Biochemist: Which surface of the target does the antibody cover? The target is a rhodanese-like domain-containing protein from Elusimicrobia bacterium UBA7019, possibly just one domain of it.

Target sequence: MVKEISAQDFVKLDKTKITIIDMREETEYSDSHFEGSINIPVSKFWAGIDSIPKGKAVYVFCNSGYFSEEMVILLEERGYDATNVLGGYKEIKNFMI

Starting antibody Fv: VH: EVQLVESGGGLVKPGGSLKLSCAASGFSVGSFRMSWVRQSPEKRLEWVAEVSSSNGKKYYPDTLTGRFTISRDNAKNTLYLEMTSLRSEDTAMYYCASELLGREYWGQGTLVTVSA VL: DIVMTQSPSSLAVSVGEKVTMSCRSSQSVYDEDEGKNFLAWFQQKPGQSPKMLIYWADKLDSGVPDRFTGSGSGTDFTLTISSVQAEDLAVYYCKQDLGGHTFGGGTKLEIK

Folding the sequences together gives this model.
């Protein structure tokens, strides 16, 4: 089972206590992104997974949340406390600023 | 890293049965979409079975109706293809494949030959 | 079923030449929710299994040289090799994953 959080609840979290992973491609991330997020595109996920710090809860999103669900599964298999942000960046941007 | 190793191929007579195995590492077979793809001697690639990650639902092309069964054993991290009523047109290299984040990983294949 | 048509069926080029090959689908393979074309390119070298080169139409899989470029959208897709190397001798397949899984018939690349 994949842990999930709504975009509305996600944006209320204390960013200093979590790790935020944006799986969108680099050009999408560079155009606009959630402040404090780390960009780990799918094309780099094996290298990026190894670099994610242990000890903080990890929150993951893509455009709509579909592919980020699989990343959460992979992260949990590797011992991370990981949560998928429902609706992805499409929903998150509605609650930014 | 993802690895897939197929086994269980061989020579079988028409009407016979065979069960292929695919040992997986680097991910849990129960959590991701898994499939079997075959390549004919004419080099045509054809998807022959899939098990969905989300609900475990199994899918087959209509042309293979009732003859092939995909399954998995999560404790052994292994995917299976059970083939029955084999015909000469089933002669092919059979590949196990997994899809993770839109990317595909394939094994080396196991050869099935159906011949009198 | 979404039918995938590849052309040409074969071609032969010299090392250093540019190669372009085509893949067309009978229906769009674009997924609006993720903003991606569910179109992949595979390379199969002699005696080997198919290996993914390109996913989502234009993204290189890990370790694929940048001389490979995927392009196109919807129903029309192209694989380009900007400067062919001897090791590029292979059959190239496209595959769609939006509705079932369907492969093209392949394009055989030979090196003169």
């Amino acid at each position: 089972m994949v842990k999930e959080i709504s975009a509305q609840d996600f944006v209320k979290l204390d960013k200093t206590k979590i790790t935020i992973i944006d799986m969108r491609e680099e050009t999408e991330y560079s155009d606009s992104h959630f402040e404090g997020s780390i960009n780990i595109p799918v094309s780099k996920f094996w290298a990026g997974i190894d670099s994610i710090p242990k000890g903080k809860a990890v929150y993951v999103f893509c455009n709509s949340g579909y592919f980020s669900e699989e990343m959460v599964i992979l992260l949990e298999e590797r011992g991370y406390d990981a949560t998928n942000v429902l609706g992805g960046y499409k929903e998150i941007k509605n609650f930014m600023i | 890293e993802v690895q897939l190793v197929e086994s269980g191929g061989g020579l079988v007579k028409p009407g016979g049965s065979l069960k292929l195995s695919c040992a997986a590492s680097g991910f849990s077979v129960g959590s991701f979409r898994m499939s079997w793809v075959r390549q004919s001697p004419e080099k045509r690639l054809e998807w022959v079975a899939e098990v969905s990650s989300s609900n475990g639902k199994k899918y087959y092309p209509d042309t293979l109706t009732g003859r092939f069964t995909i399954s998995r054993d999560n404790a052994k991290n292994t995917l299976y293809l059970e083939m029955t009523s084999l015909r000469s047109e089933d002669t092919a290299m059979y590949y196990c494949a997994s899809e993770l984040l839109g990317r595909e990983y394939w094994g080396q294949g196991t050869l099935v030959t159906v011949s009198a | 079923d979404i039918v995938m048509t590849q052309s040409p069926s074969s071609l032969a080029v010299s090392v250093g030449e540019k190669v372009t090959m085509s893949c067309r689908s009978s229906q769009s393979v674009y997924d609006e929710d993720e903003g991606k074309n569910f179109l992949a390119w595979f390379q199969q070298k002699p005696g080997q299994s198919p290996k993914m080169l390109i996913y989502w139409a234009d993204k290189l899989d890990s370790g694929v040289p940048d001389r490979f470029t995927g392009s196109g959208s919807g129903t029309d897709f192209t694989l380009t090799i900007s400067s062919v190397q001897a090791e590029d001798l292979a059959v190239y397949y496209c595959k769609q994953d939006l509705g079932g899984h369907t492969f093209g018939g392949g394009t055989k690349l030979e090196i003169k």

Structural biologist: It covers a largely helical patch of hydrophobic residues, including F45, W46, F67, M71 and L74, along with the acidic E70 and E77 and the loop around S64. These structures are computed, and every change in binding is a prediction rather than a measurement. H: and L: mark the antibody's heavy and light chains, numbered sequentially along each; unprefixed residues are the target's. Each variant is compared with its parent, the best design up to that point.

Biochemist: What happens with H:R103P in CDR-H3 and L:L60R in CDR-L2?

Structural biologist: The pair is predicted to be harmful. H:R103 only grazes V42 and S43 in the parent, and L:L60 has no consistent contact. The variant cannot be placed reliably on the target. Proline might distort CDR-H3, but the contacts don't settle the cause.

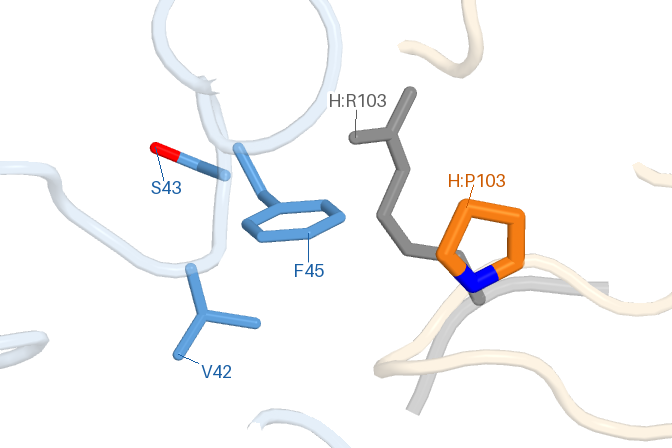
H:R103P near V42, S43 and F45, with the old side chain gray, the new one orange and target residues blue. The close-ups each come from a single predicted structure, whose polar contacts are dashed; the text follows the consensus of the predictions, so the two can differ.

Biochemist: And H:S31W in CDR-H1 with H:L101M in CDR-H3?

Structural biologist: These are predicted to be harmless, with no real gain, so the parent stays. Tryptophan rests against M1 and I73, where serine only brushes I73 and E77. Methionine keeps leucine's contacts with F45, F67, E70 and M71 and also reaches M23 and V42. More contact alone evidently need not improve a design.

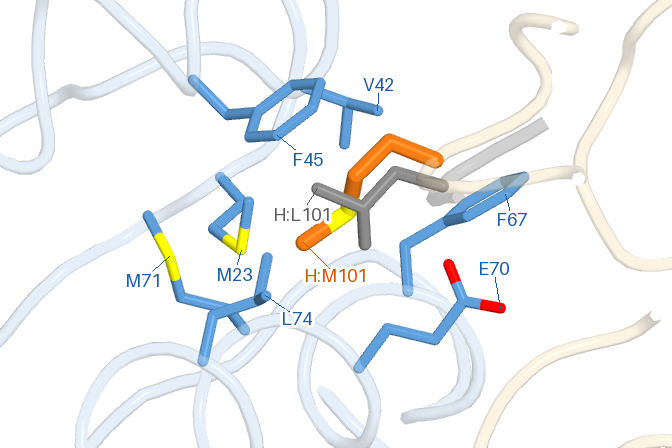
H:L101M among M23, V42, F45, F67, E70 and M71.

Biochemist: How about H:S53N in CDR-H2 with H:L101F?

Structural biologist: This variant is expected to be a stronger binder and becomes the parent. Asparagine hydrogen-bonds to E70, where serine has no stable contact. Phenylalanine gives up leucine's backbone hydrogen bond to E70 but extends to M23 and V42. A rigid ring may suit this hydrophobic pocket, although either mutation could account for the gain.

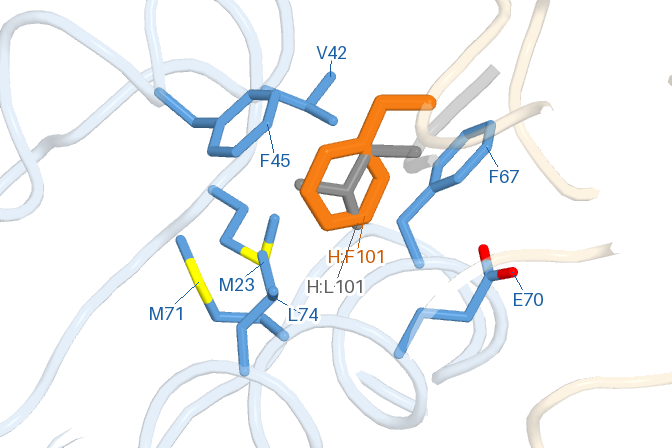
H:L101F among M23, V42, F45, F67, E70 and M71.

Biochemist: What do H:S31K and H:F101W do?

Structural biologist: They are predicted to be very harmful. Lysine lies against I73 and E77, replacing the hydrogen bond that serine makes to E77 in this parent. Tryptophan keeps the pocket contacts and adds L74, plus hydrogen bonds to E70 and the F67 backbone. However, H:L100 leaves F45, and L:K36 loses its salt bridge with E25. The larger ring may be displacing its neighbors.

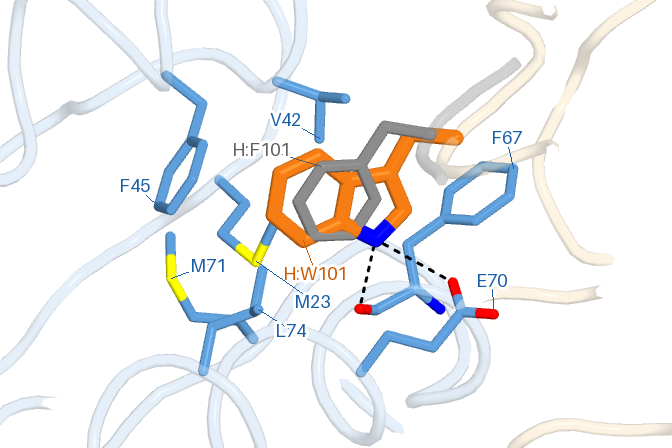
H:F101W with F45, F67, E70, M71 and L74.

Biochemist: What about H:F32R in CDR-H1 and L:W56T in CDR-L2?

Structural biologist: Expect a weaker binder. In the parent, H:F32 leans on W46, while L:W56 covers V42, S43 and F67. Neither replacement holds on to the target, and H:N53 lets go of E70. Losing aromatic cover over hydrophobic surface is a plausible cause.

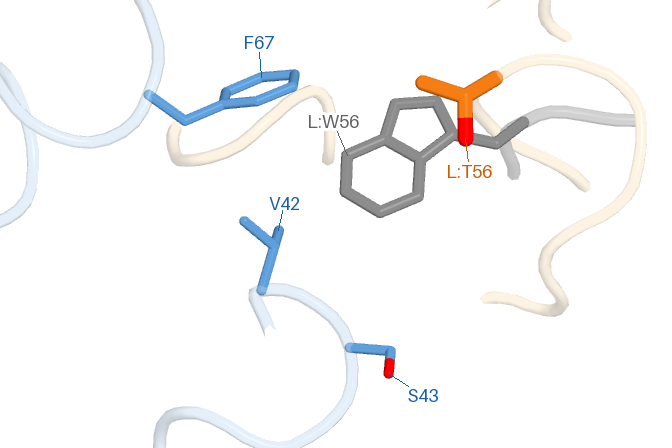
L:W56T beside V42, S43 and F67.

Biochemist: Suppose we take H:L100A in CDR-H3 with L:E34H in CDR-L1.

Structural biologist: That is predicted to be severely harmful. H:L100 normally sits against F45 and E70. L:E34 lies along N63, Y66 and F67, hydrogen-bonding to both the side chain and backbone of S64. The variant has no dependable binding arrangement, so I can't describe new contacts or divide the blame.

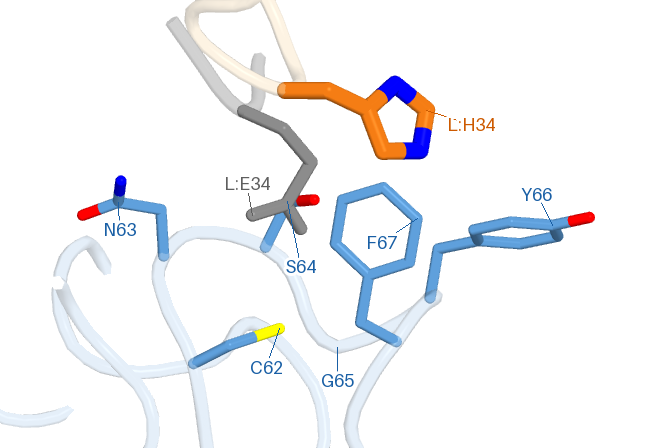
L:E34H at the C62 to F67 stretch.

Biochemist: How do H:N53A and L:W56L fare?

Structural biologist: The prediction is a weaker binder. Alanine cannot make asparagine's hydrogen bond to E70 and only skims I73. Leucine retains F67 but misses V42 and S43. Like threonine, it may simply be too small to span the surface that tryptophan covers.

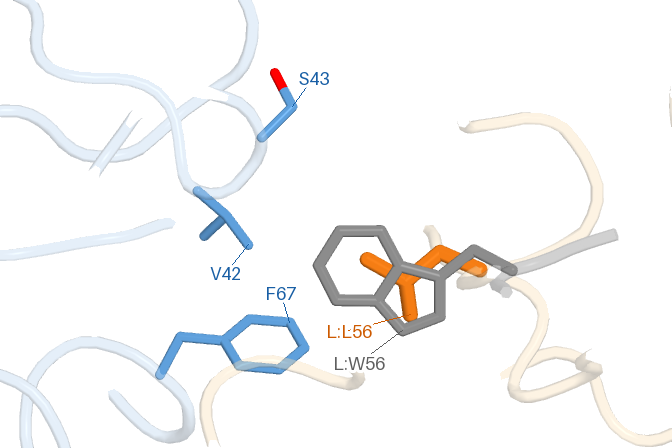
L:W56L beside V42, S43 and F67.

Biochemist: And H:N53D with H:E99R in CDR-H3?

Structural biologist: Together they are predicted to be harmful. Arginine removes the negative charge that H:E99 holds near E70, yet hardly reaches that residue. Aspartate puts a new negative charge there in place of a hydrogen-bond donor, and H:R33 loses its bonds to Y66 and E70. Repulsion may well contribute.

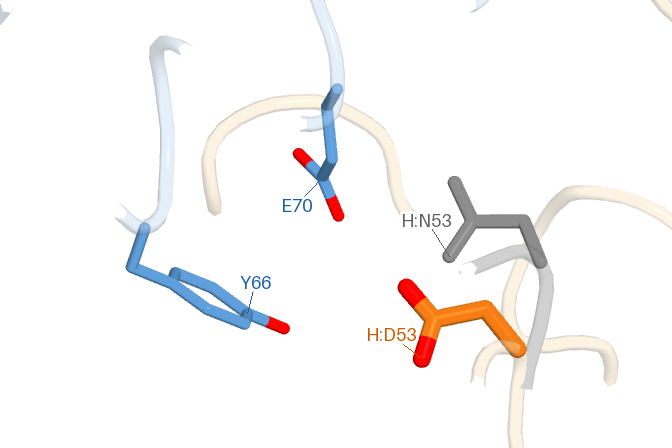
H:N53D near Y66 and E70.

Biochemist: What comes of H:S54G in CDR-H2 and L:G35D in CDR-L1?

Structural biologist: They look harmless in the prediction, without improving on the parent. Glycine gives up serine's contact with E69 and just brushes I73. Aspartate, at a position previously out of contact, comes near the like-charged E28. Neither seems to matter much.

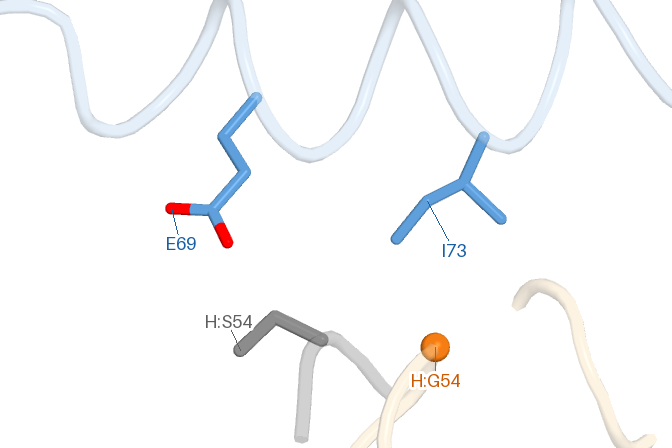
H:S54G near E69 and I73.

Biochemist: What about H:F101N together with L:E34D?

Structural biologist: A far weaker binder is expected, and no trustworthy arrangement of the complex emerges. Asparagine is small and polar for the hydrophobic pocket that phenylalanine fills. Aspartate keeps glutamate's charge but is shorter, perhaps too short for S64. Either could be responsible.

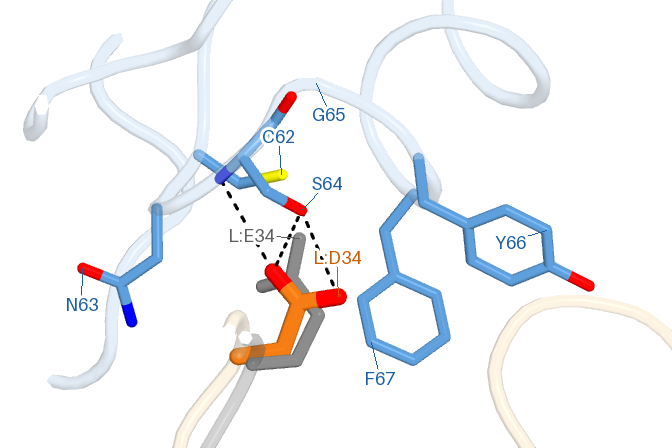
L:E34D at the C62 to F67 stretch.

Biochemist: And H:S28V in CDR-H1 with H:L100S?

Structural biologist: This combination is predicted to be harmful. Valine lacks the hydroxyl through which H:S28 bonds to E77. The new H:S100 hydrogen-bonds to E70 but abandons F45, while H:N53 loses E70 and H:R103 loses a hydrogen bond to the S43 backbone. The new bond apparently cannot offset those losses.

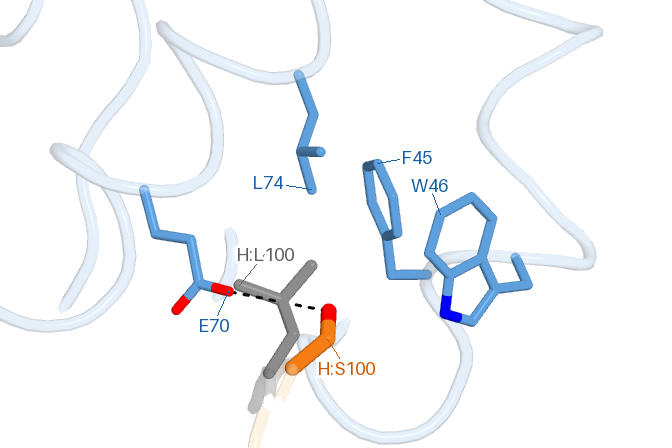
H:L100S with F45, W46, E70 and L74.

Biochemist: How does H:G30S in CDR-H1 do alongside H:L100Y?

Structural biologist: The variant is expected to be a much weaker binder. Position 30 stays marginal, grazing E77 instead of I73. Tyrosine meets W46 rather than F45 and E70, and the hydrogen bonds from H:S28, H:N53 and H:R103 disappear. I suspect that the ring fits leucine's space poorly and shifts the heavy chain.

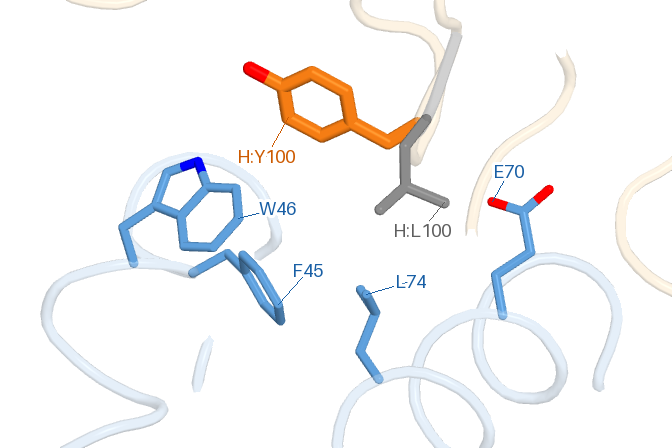
H:L100Y with F45, W46, E70 and L74.

Biochemist: What of H:R33N in CDR-H1 and L:E32Q in CDR-L1?

Structural biologist: Binding is predicted to weaken. H:R33 offers a salt bridge to E70 and a hydrogen bond to Y66; the shorter, neutral asparagine makes neither. The backbone hydrogen bond between L:E32 and K90 also goes, as does the hold of H:N53 on E70. This suggests that E70 benefits from a positive partner.

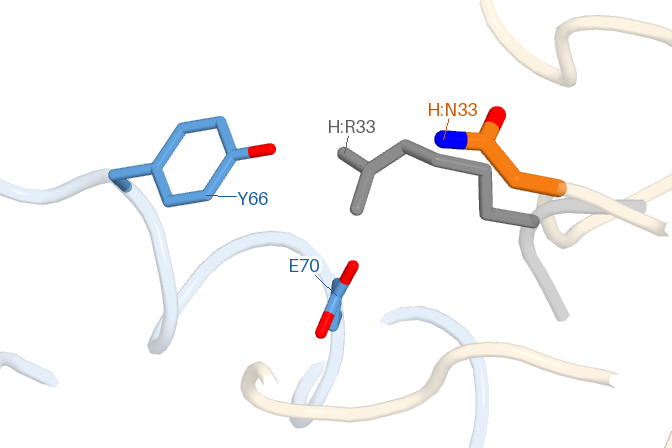
H:R33N near Y66 and E70.

Biochemist: And H:L100R with L:F38W in CDR-L1?

Structural biologist: Those mutations are predicted to be harmful. Tryptophan keeps phenylalanine's contact with F67 and adds Y66. Arginine, however, leaves F45 and only skirts W46 and E70, without forming a salt bridge. Leucine's shape and nonpolar character may matter more here than an opposite charge.

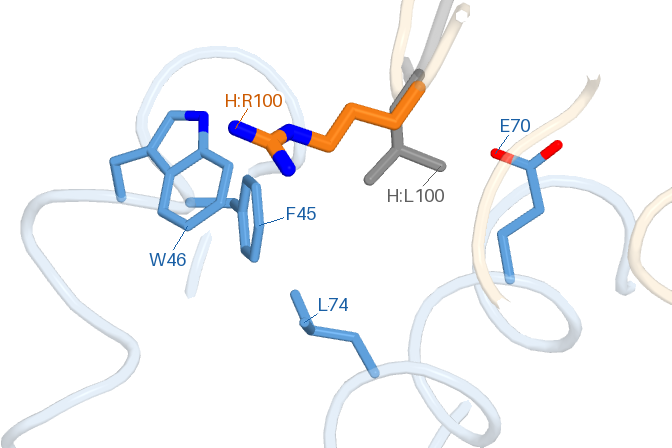
H:L100R with F45, W46, E70 and L74.

Biochemist: What happens with H:S31T and, in CDR-L1, L:D31F?

Structural biologist: The result is expected to be a much stronger binder, and it becomes the parent. Threonine trades serine's hydrogen bond to E77 for packing against I73, L74 and E77. Phenylalanine settles on Y66, where aspartate makes no lasting contact. L:E34 also gains C62 and a hydrogen bond to the N63 backbone, though L:D33 loses a salt bridge with K90. Both mutations plausibly bury more nonpolar surface, but their shares are unknown.

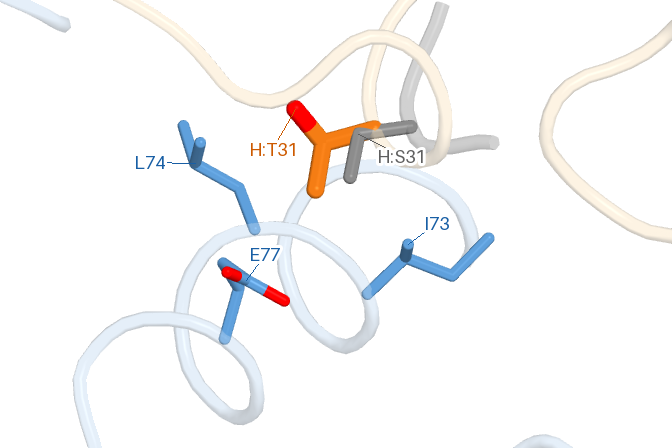
H:S31T against I73, L74 and E77.

Biochemist: How about L:G35D on this parent, with L:D61F in CDR-L2?

Structural biologist: The pair is predicted to be harmless but no better, so the parent is kept. Neither position engages the target consistently, before or after. A new aromatic ring presumably offers little when it has nothing to rest on.

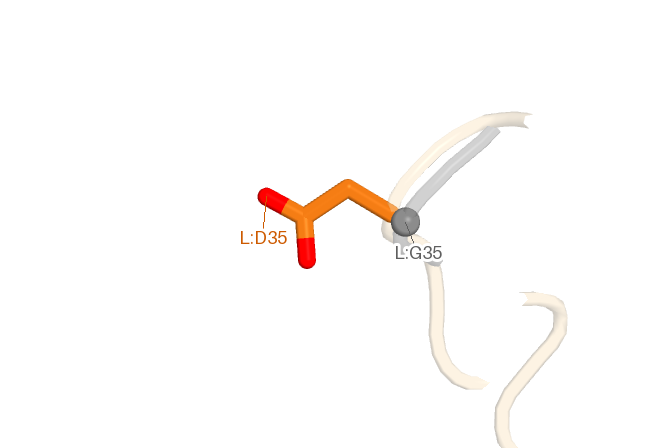
L:G35D, with no target residue close enough to draw.

Biochemist: And H:R103L with L:A57G in CDR-L2?

Structural biologist: Predicted binding is about unchanged, and the parent stays. Leucine exchanges arginine's hydrogen bond to the S43 backbone for contact with F45, possibly an even trade. Position 57 remains off the target. Arginine therefore seems dispensable at 103, even though the variant with proline fares worse.

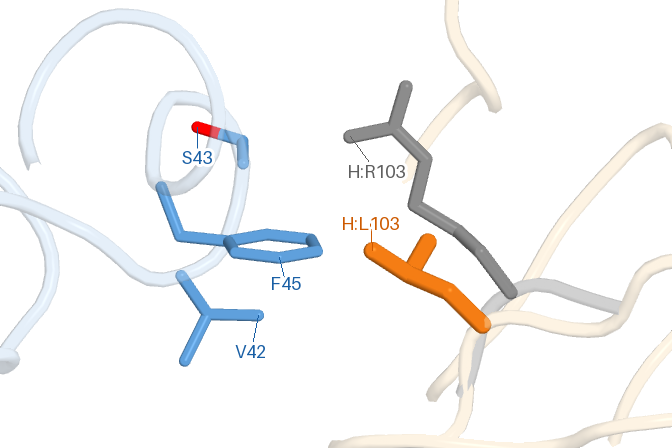
H:R103L near V42, S43 and F45.

Biochemist: What do H:F101Y and L:F31I give?

Structural biologist: They are predicted to be strongly harmful. Tyrosine keeps most of the pocket contacts and hydrogen-bonds to the backbone of F67 and M71, but no longer packs against M71. Isoleucine loses Y66. Burying a hydroxyl may be costly, and so may removing the light-chain ring; this variant cannot separate the two.

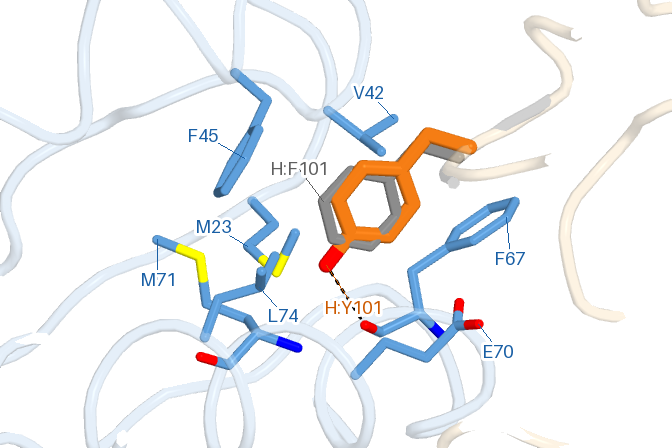
H:F101Y among M23, V42, F45, F67, E70 and M71.

Biochemist: Which design comes out best overall?

Structural biologist: The one carrying H:S31T, H:S53N, H:L101F and L:D31F. It is expected to be a far stronger binder than the starting antibody, and its interface is modelled with confidence.

Its sequence is: VH: EVQLVESGGGLVKPGGSLKLSCAASGFSVGTFRMSWVRQSPEKRLEWVAEVSNSNGKKYYPDTLTGRFTISRDNAKNTLYLEMTSLRSEDTAMYYCASELFGREYWGQGTLVTVSA VL: DIVMTQSPSSLAVSVGEKVTMSCRSSQSVYFEDEGKNFLAWFQQKPGQSPKMLIYWADKLDSGVPDRFTGSGSGTDFTLTISSVQAEDLAVYYCKQDLGGHTFGGGTKLEIK

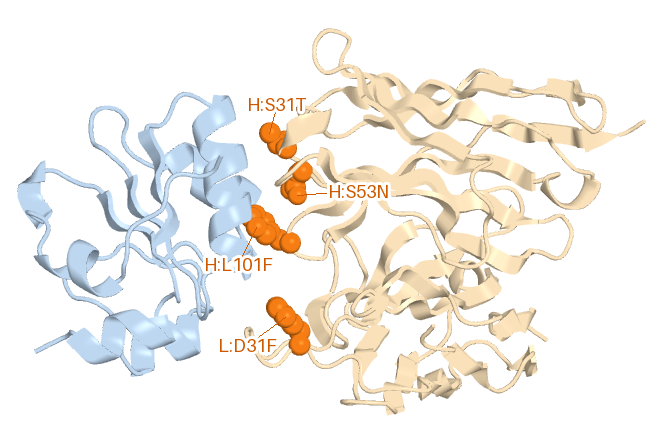
The whole final complex, with the target pale blue, the binder pale orange and side chains that differ from the start as orange spheres.

Biochemist: So what does this target want from a binder?

Structural biologist: Bearing in mind that the mutations come in pairs, the predictions favor a hydrophobic center with well-placed polar partners. H:F101 fills the pocket formed by M23, V42, F45, F67 and M71, with H:L100 beside it on F45. Aromatic rings cover the surroundings: H:F32 on W46, L:F31 on Y66, and L:W56 on V42 and F67. The compact H:T31 suits I73 and L74.

Among polar contacts, they favor H:R33 and the neutral donor H:N53 at E70, the hydroxyl of H:S28 at E77, and the full reach of L:E34 into the loop around S64.

They argue against tryptophan, tyrosine or asparagine at H:101, against small, charged or aromatic replacements for H:L100, and against shrinking L:W56 or adding negative charge beside E70. Above all, they disfavor new hydrogen bonds gained at the expense of a snug hydrophobic fit.